Redesigning a minibinder against a Polaribacter protein

The target is the Lin1244/Lin1753-like N-terminal domain-containing protein from Polaribacter sp. SA4-10.

Target sequence: MNRKIKRLIKNFSGNGFLIYSFILTEIYRDKGYFLEWDNDADFDIFEALNISENLVNEVVNYSCLIGLFNQELWEEKNIITTKNIQEFWAKVAKIVKRKNQAVISDFLVKT

Starting binder: QTAEELANEIIKLLKESDDDDIDEEALKKAIKELLEEIFKEGGFSESVIDKFTKILRRVIRKYGRLVLIRVIKSFFED

Co-folded model of the target and the binder:
């Protein structure tokens, strides 16, 4: 398992793992390479996992601190993504020949 | 075993999608081994494993196998 994810589990235990896993499914399901954190995001996680909104925010902030998510996009634009997620999405889209490929230029993580 | 049970459920749901180009035994084995590693290294309680299982079932039913594969692989790729 990825060392950054092991660090997340060490600090937040199973609830941190669940929050991170749920957010990953939301990133990949919508645009496929980023998630726009809106007013309902905390409620959706609480409804799905029965985990407090405060803990969700703590886990997101820590995930940015350790580099699982891009900190600048999170703090400035409420966008959850990273270069690794965007690179992985691009690889899979090329393999699958998607008919309605999403525009990749939005919220791209550079250097 | 919860990892084996979840791998079996994943394969069953993928069969219902009418996608016949899958080596089911190889895919089941790979999924089972990845899930076993996640659960062993995480040391998760049964409650956490049950909630994670529900997340993966939702992904398979609503979003398909590619989203599932992306999520699982993200736990192992830097």
């Amino acid at each position: 398992m990825n060392r950054k994810i092991k660090r997340l589990i060490k600090n937040f235990s199973g609830n941190g793992f669940l929050i991170y896993s749920f957010i990953l499914t939301e990133i990949y399901r919508d645009k496929g390479y980023f998630l726009e954190w809106d007013n309902d995001a905390d409620f959706d996680i609480f409804e799905a996992l029965n985990i407090s909104e405060n803990l969700v925010n703590e886990v997101v902030n820590y995930s940015c601190l350790i580099g699982l998510f891009n900190q600048e996009l999170w703090e400035e634009k409420n966008i959850i993504t990273t270069k690794n997620i965007q690179e992985f999405w691009a690889k899979v889209a090329k393999i699958v020949k998607r008919k309605n490929q999403a525009v990749i230029s939005d919220f791209l993580v550079k250097t | 075993q919860t990892a084996e049970e979840l791998a079996n459920e994943i394969i069953k749901l993928l069969k219902e999608s009418d996608d016949d180009d899958i080596d089911e035994e190889a895919l089941k084995k790979a999924i089972k081994e990845l899930l076993e590693e996640i659960f062993k290294e995480g040391g998760f309680s049964e409650s956490v494993i049950d909630k994670f299982t529900k997340i993966l079932r939702r992904v398979i039913r609503k979003y398909g196998r590619l989203v599932l594969i992306r999520v699982i692989k993200s736990f192992f790729e830097d």

All structures here are computed, and every change in binding is a prediction rather than a measurement.

Round 1 makes the binder substitutions F44->W, V67->E, F75->Q and F76->I. Loop residue F44 rests on target I9, G14 and F17. In helix 4, V67 touches target Y28, F75 covers target M1, I5, F17, Y20 and S21, and F76 meets target M1. The result is a large predicted loss. No reliable bound arrangement emerges, though putting polar groups at hydrophobic contacts is a plausible cause.

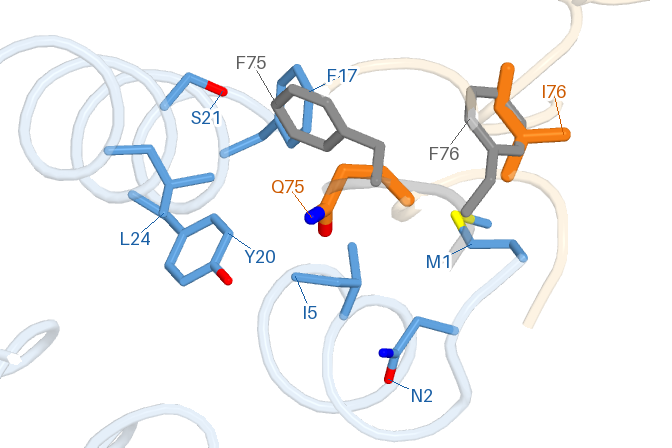
F75->Q and F76->I near target M1, F17 and Y20, with old side chains gray, new ones orange and target residues blue. Each close-up shows one of several predicted models, with close polar atoms joined by dashes; only those that persist from model to model count as bonds in the text.

Round 2 tries E37->I, V48->K, V59->L and D78->A. Binder E37 hydrogen-bonds to target M1, V48 touches target G14 and L18, V59 meets target T25, and D78 hydrogen-bonds to target N2 and N84. This variant is predicted to bind worse. K48 reaches target N15 and L59 adds target Y28 and R29, but the substituted positions lose their bonds to M1 and N2. The binder also shifts, breaking its E41 salt bridge to target K6, so the new contacts may not repay the disruption.

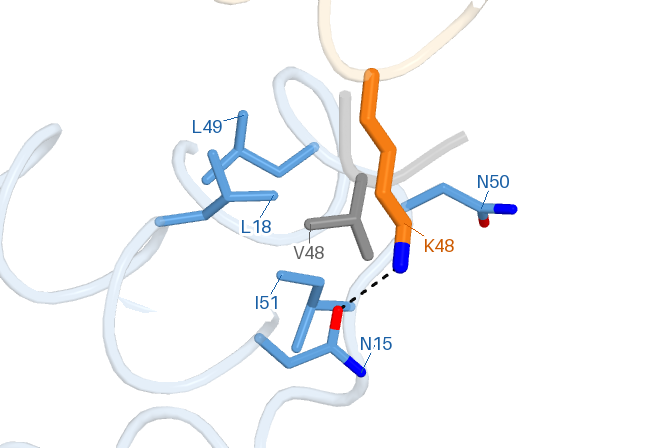
V48->K near target N15 and L18, with the old binder laid onto the new pose.

Round 3 pairs V71->A, where helix 4 touches target L24 and T25, with D78->V, where the tail bonds to target N2 and N84. A predicted loss follows. A71 keeps only T25, and V78 only a backbone bond to N2. Alanine probably leaves a gap, though the tail may also contribute.

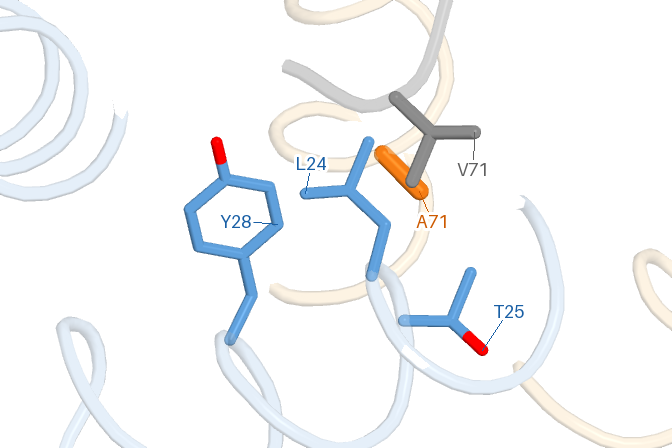
V71->A beside target L24, T25 and Y28.

Round 4 brings I38->A in helix 2 and I55->A in helix 3, replacing side chains that touch target F17 and L49, respectively. Binding is predicted to be worse. A38 loses contact, A55 meets target F22, and the binder moves, perhaps to fill the vacated space.

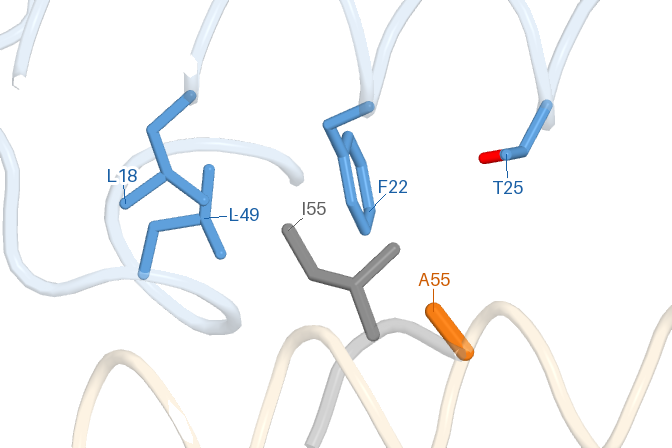
I55->A among target L18, F22, T25 and L49.

Round 5 tests F52->R and Y63->M in helix 3. F52 lies against target F17 and S21, while Y63 leans on and hydrogen-bonds to target R29. The predicted loss is large, and the binder cannot be placed with confidence. Burying arginine's charge beside target F17 could be costly, but so could losing the tyrosine hydroxyl.

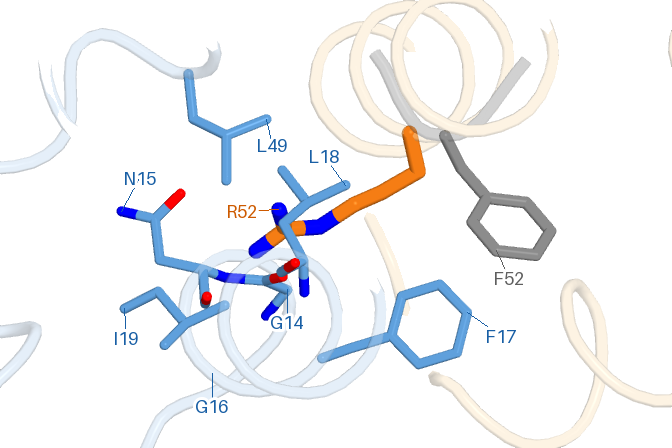
F52->R near target F17 and L18, with the variant laid onto the earlier pose.

Round 6 introduces I55->L and F75->L. Binder I55 touches target L49, and F75 spans target M1, I5, F17, Y20 and S21. The pair gives a predicted gain and becomes the baseline. L55 lies along target S21, F22 and T25, while L75 keeps target I5, F17 and Y20 and adds L24. Leucine may fit this target helix better while keeping the contact nonpolar, although neither substitution can be credited alone.

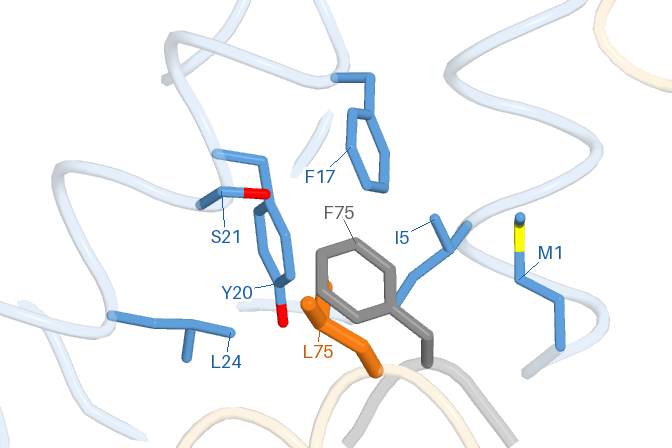
F75->L among target I5, F17, Y20 and L24.

Round 7 applies K51->L and F52->I. Binder K51 touches target L18 and hydrogen-bonds to the backbone of target L49; F52 contacts target F17 and S21. The variant is predicted to bind far worse than the baseline, with no dependable pose. Leucine cannot supply lysine's hydrogen bond, and isoleucine may cover F17 less well than an aromatic ring.

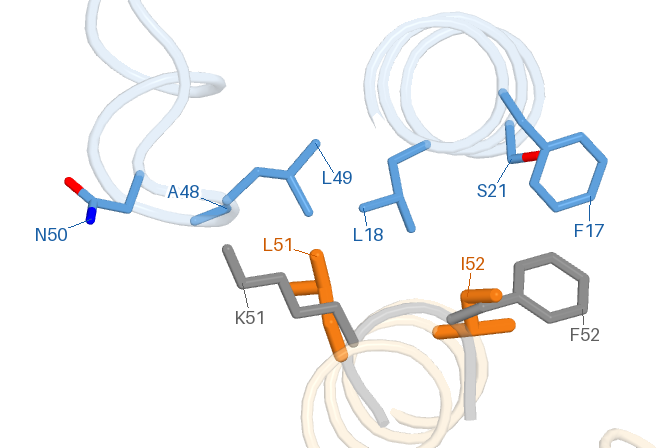
K51->L and F52->I near target F17, L18 and L49, with the variant laid onto the earlier pose.

Round 8 makes F76->M and E77->D near the binder's C-terminus. Both old residues form backbone hydrogen bonds with target N2, and E77 also touches target F88. Predicted binding is essentially unchanged, so the baseline stays. The F88 contact goes but the backbone bonds survive, presumably because they depend little on the side chain.

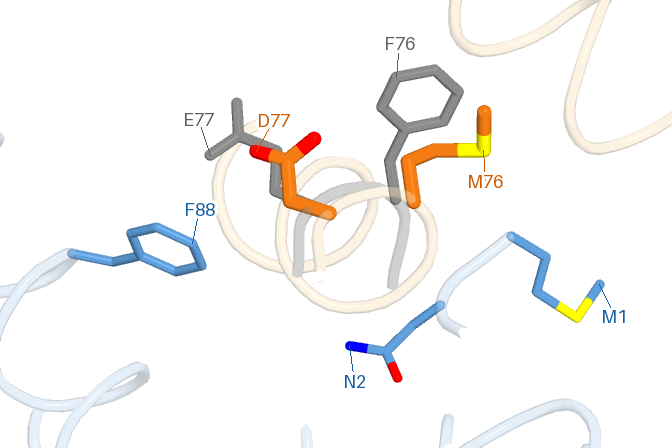
F76->M and E77->D beside target M1, N2 and F88.

Round 9 combines V48->I, at the contact with target G14 and L18, and F76->Y, at a backbone bond to target N2. The prediction comes out about level, and neither is kept. I48 adds target N15 and Y76 retains the bond, suggesting room for slightly larger side chains but little reward.

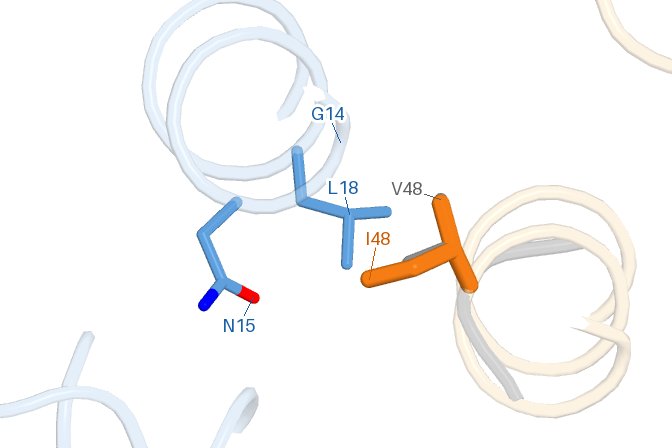
V48->I against target G14, N15 and L18.

Round 10 tries L34->M, L55->Y, L66->Y and D78->E. Binder L34 touches target M1, L55 covers target S21, F22 and T25, L66 meets target V96, and D78 bonds to target R3 and N84. Together they produce a large predicted loss. Y55 adds hydrogen bonds to S21 and T25 and Y66 keeps V96, but M34 disengages and E78 loses R3. Binder F52 also leaves target S21, so the bulky Y55 may be crowding its neighbor.

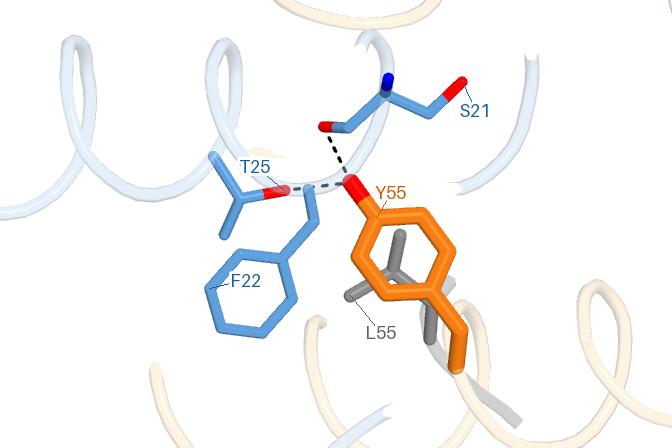
L55->Y against target S21, F22 and T25.

Round 11 consists of K51->M, Y63->F, L75->V and F76->L. Binder K51 engages target L18 and L49, Y63 rests on target R29, L75 touches target I5, F17, Y20 and L24, and F76 bonds to target N2. This design is predicted to bind much worse. Without a trustworthy pose the cause is uncertain, but methionine lacks lysine's hydrogen-bonding tip, and valine may be too short at 75.

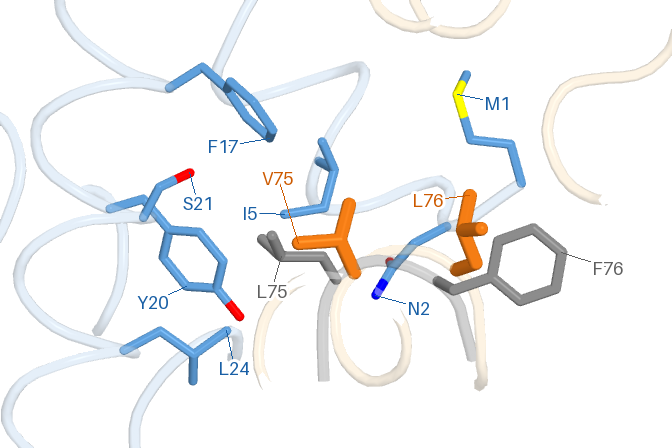
L75->V and F76->L near target N2, F17, Y20 and L24.

Round 12 makes K15->E, G42->E, R70->N and D78->N. Binder K15 and G42 have no lasting target contact, R70 engages target Y28, W89 and V92, and D78 bonds to target R3 and N84. The design is predicted to bind better, and all four join the baseline. N70 sits against target Y28, F88 and V92, N78 only grazes the target's N-terminus, and neither glutamate makes steady contact. These contacts do not explain the gain; a more negative binder might suit the target's nearby lysines and arginines.

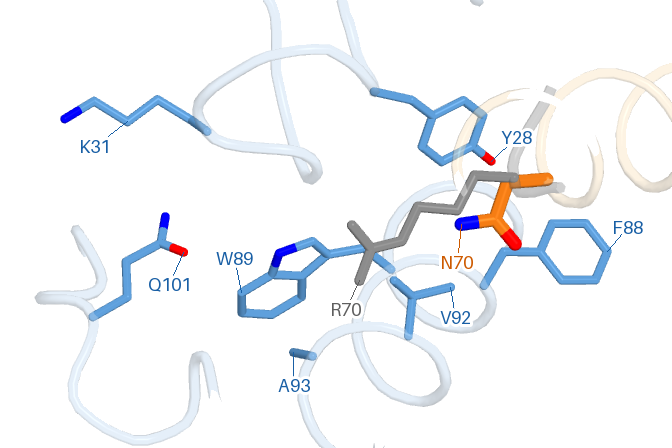
R70->N among target Y28, F88, W89 and V92.

Round 13 tests I38->M, F44->N, V48->A and R58->Y. In this baseline I38 has no stable contact, F44 and V48 together cover target I9, G14 and L18, and R58 skims target F22 and E26. A large predicted loss results. M38 picks up target M1 and F17, but N44 and Y58 lose touch and A48 keeps only G14. Uncovering the hydrophobic patch around target I9 and L18 is a likely cost.

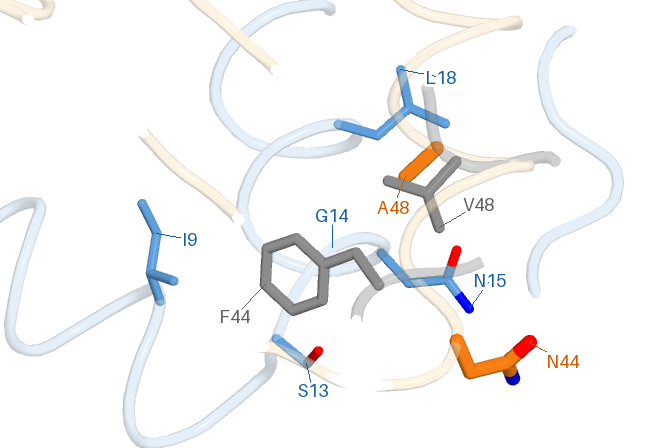
F44->N and V48->A near target I9, G14 and L18.

Round 14 pairs L55->Q with R58->T. Binder L55 lies on target S21, F22 and T25, while R58 only brushes the target. Predicted binding is far worse. Q55 hydrogen-bonds to target T25 and E26 and T58 touches target R29, but binder K51 loses its bond to target L49. The new bonds may not repay the cost of stripping water from glutamine.

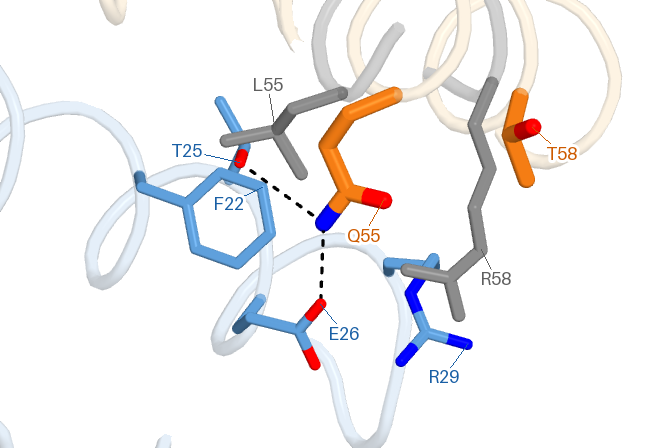
L55->Q and R58->T near target F22, T25, E26 and R29, with the old binder laid onto the new pose.

Round 15 introduces R57->K, at a helix 3 position with no steady contact, and K73->M, where helix 4 touches target F88. The outcome is a predicted gain, and both are carried forward. K57 stays off the interface, while M73 spreads over target F88, K91 and V92. Binder E77 gains a salt bridge to target K91, and binder E15 reaches target I95. Methionine plausibly adds nonpolar packing and removes a like charge beside K91, though it is not tested alone.

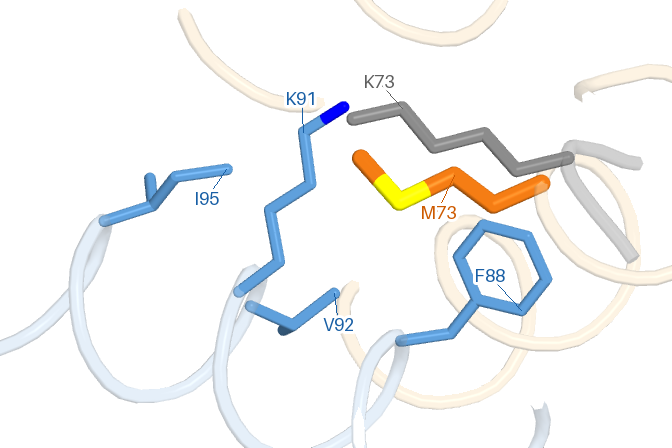
K73->M among target F88, K91, V92 and I95.

Round 16 applies V67->A and I69->E in helix 4. V67 contacts target Y28 and R29, and I69 contacts target V92. The pair is predicted to bind far worse. A67 hardly reaches Y28, E69 makes no steady contact, and binder N70 also leaves V92. This face of the helix probably needs its nonpolar bulk.

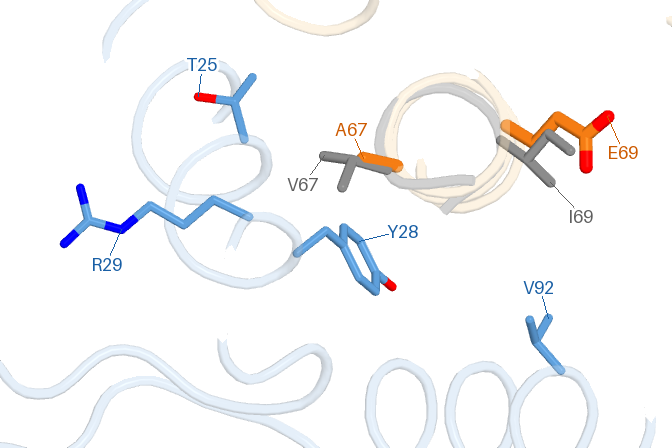
V67->A and I69->E near target Y28, R29 and V92.

The best design is the round 15 baseline, which carries K15->E, G42->E, I55->L, R57->K, R70->N, K73->M, F75->L and D78->N and is predicted to bind far better than the start.

Final binder: QTAEELANEIIKLLEESDDDDIDEEALKKAIKELLEEIFKEEGFSESVIDKFTKLLKRVIRKYGRLVLINVIMSLFEN

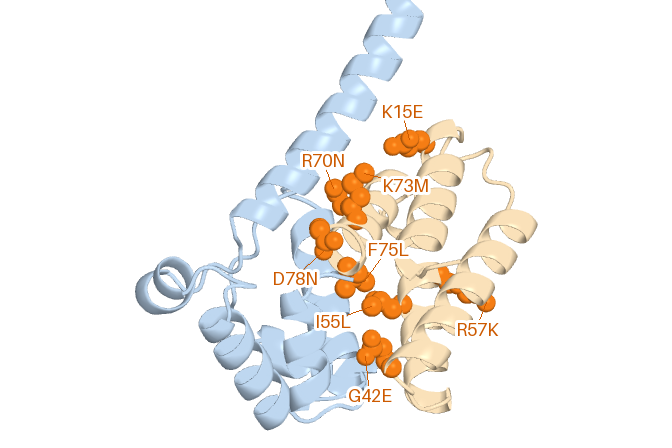
The final complex, with the target pale blue, the binder pale orange and side chains that differ from the start as orange spheres.

The predictions favor a closely fitted hydrophobic face against the target helix running from G14 to R29. On the binder, that means phenylalanine at 44 and 52, valine or isoleucine at 48, leucine at 55 and 75, and valine at 59, 67 and 71. A second target patch, around F88, V92 and V96, suits binder L66, I69 and M73, with the compact, neutral N70 alongside.

Around these patches, the final model has hydrogen bonds from binder K51, Y63 and S74 to target L49, R29 and Y28, respectively, and salt bridges from binder E42 and E77 to target K6 and K91. Binder positions 76 and 77 tolerate conservative changes.

Because the substitutions come in groups, these preferences are inferences. The predictions argue against trimming the hydrophobic contacts to alanine, making them polar or charged, replacing K51 with a nonpolar residue, or trading L55 for a side chain that offers hydrogen bonds at the expense of nonpolar fit.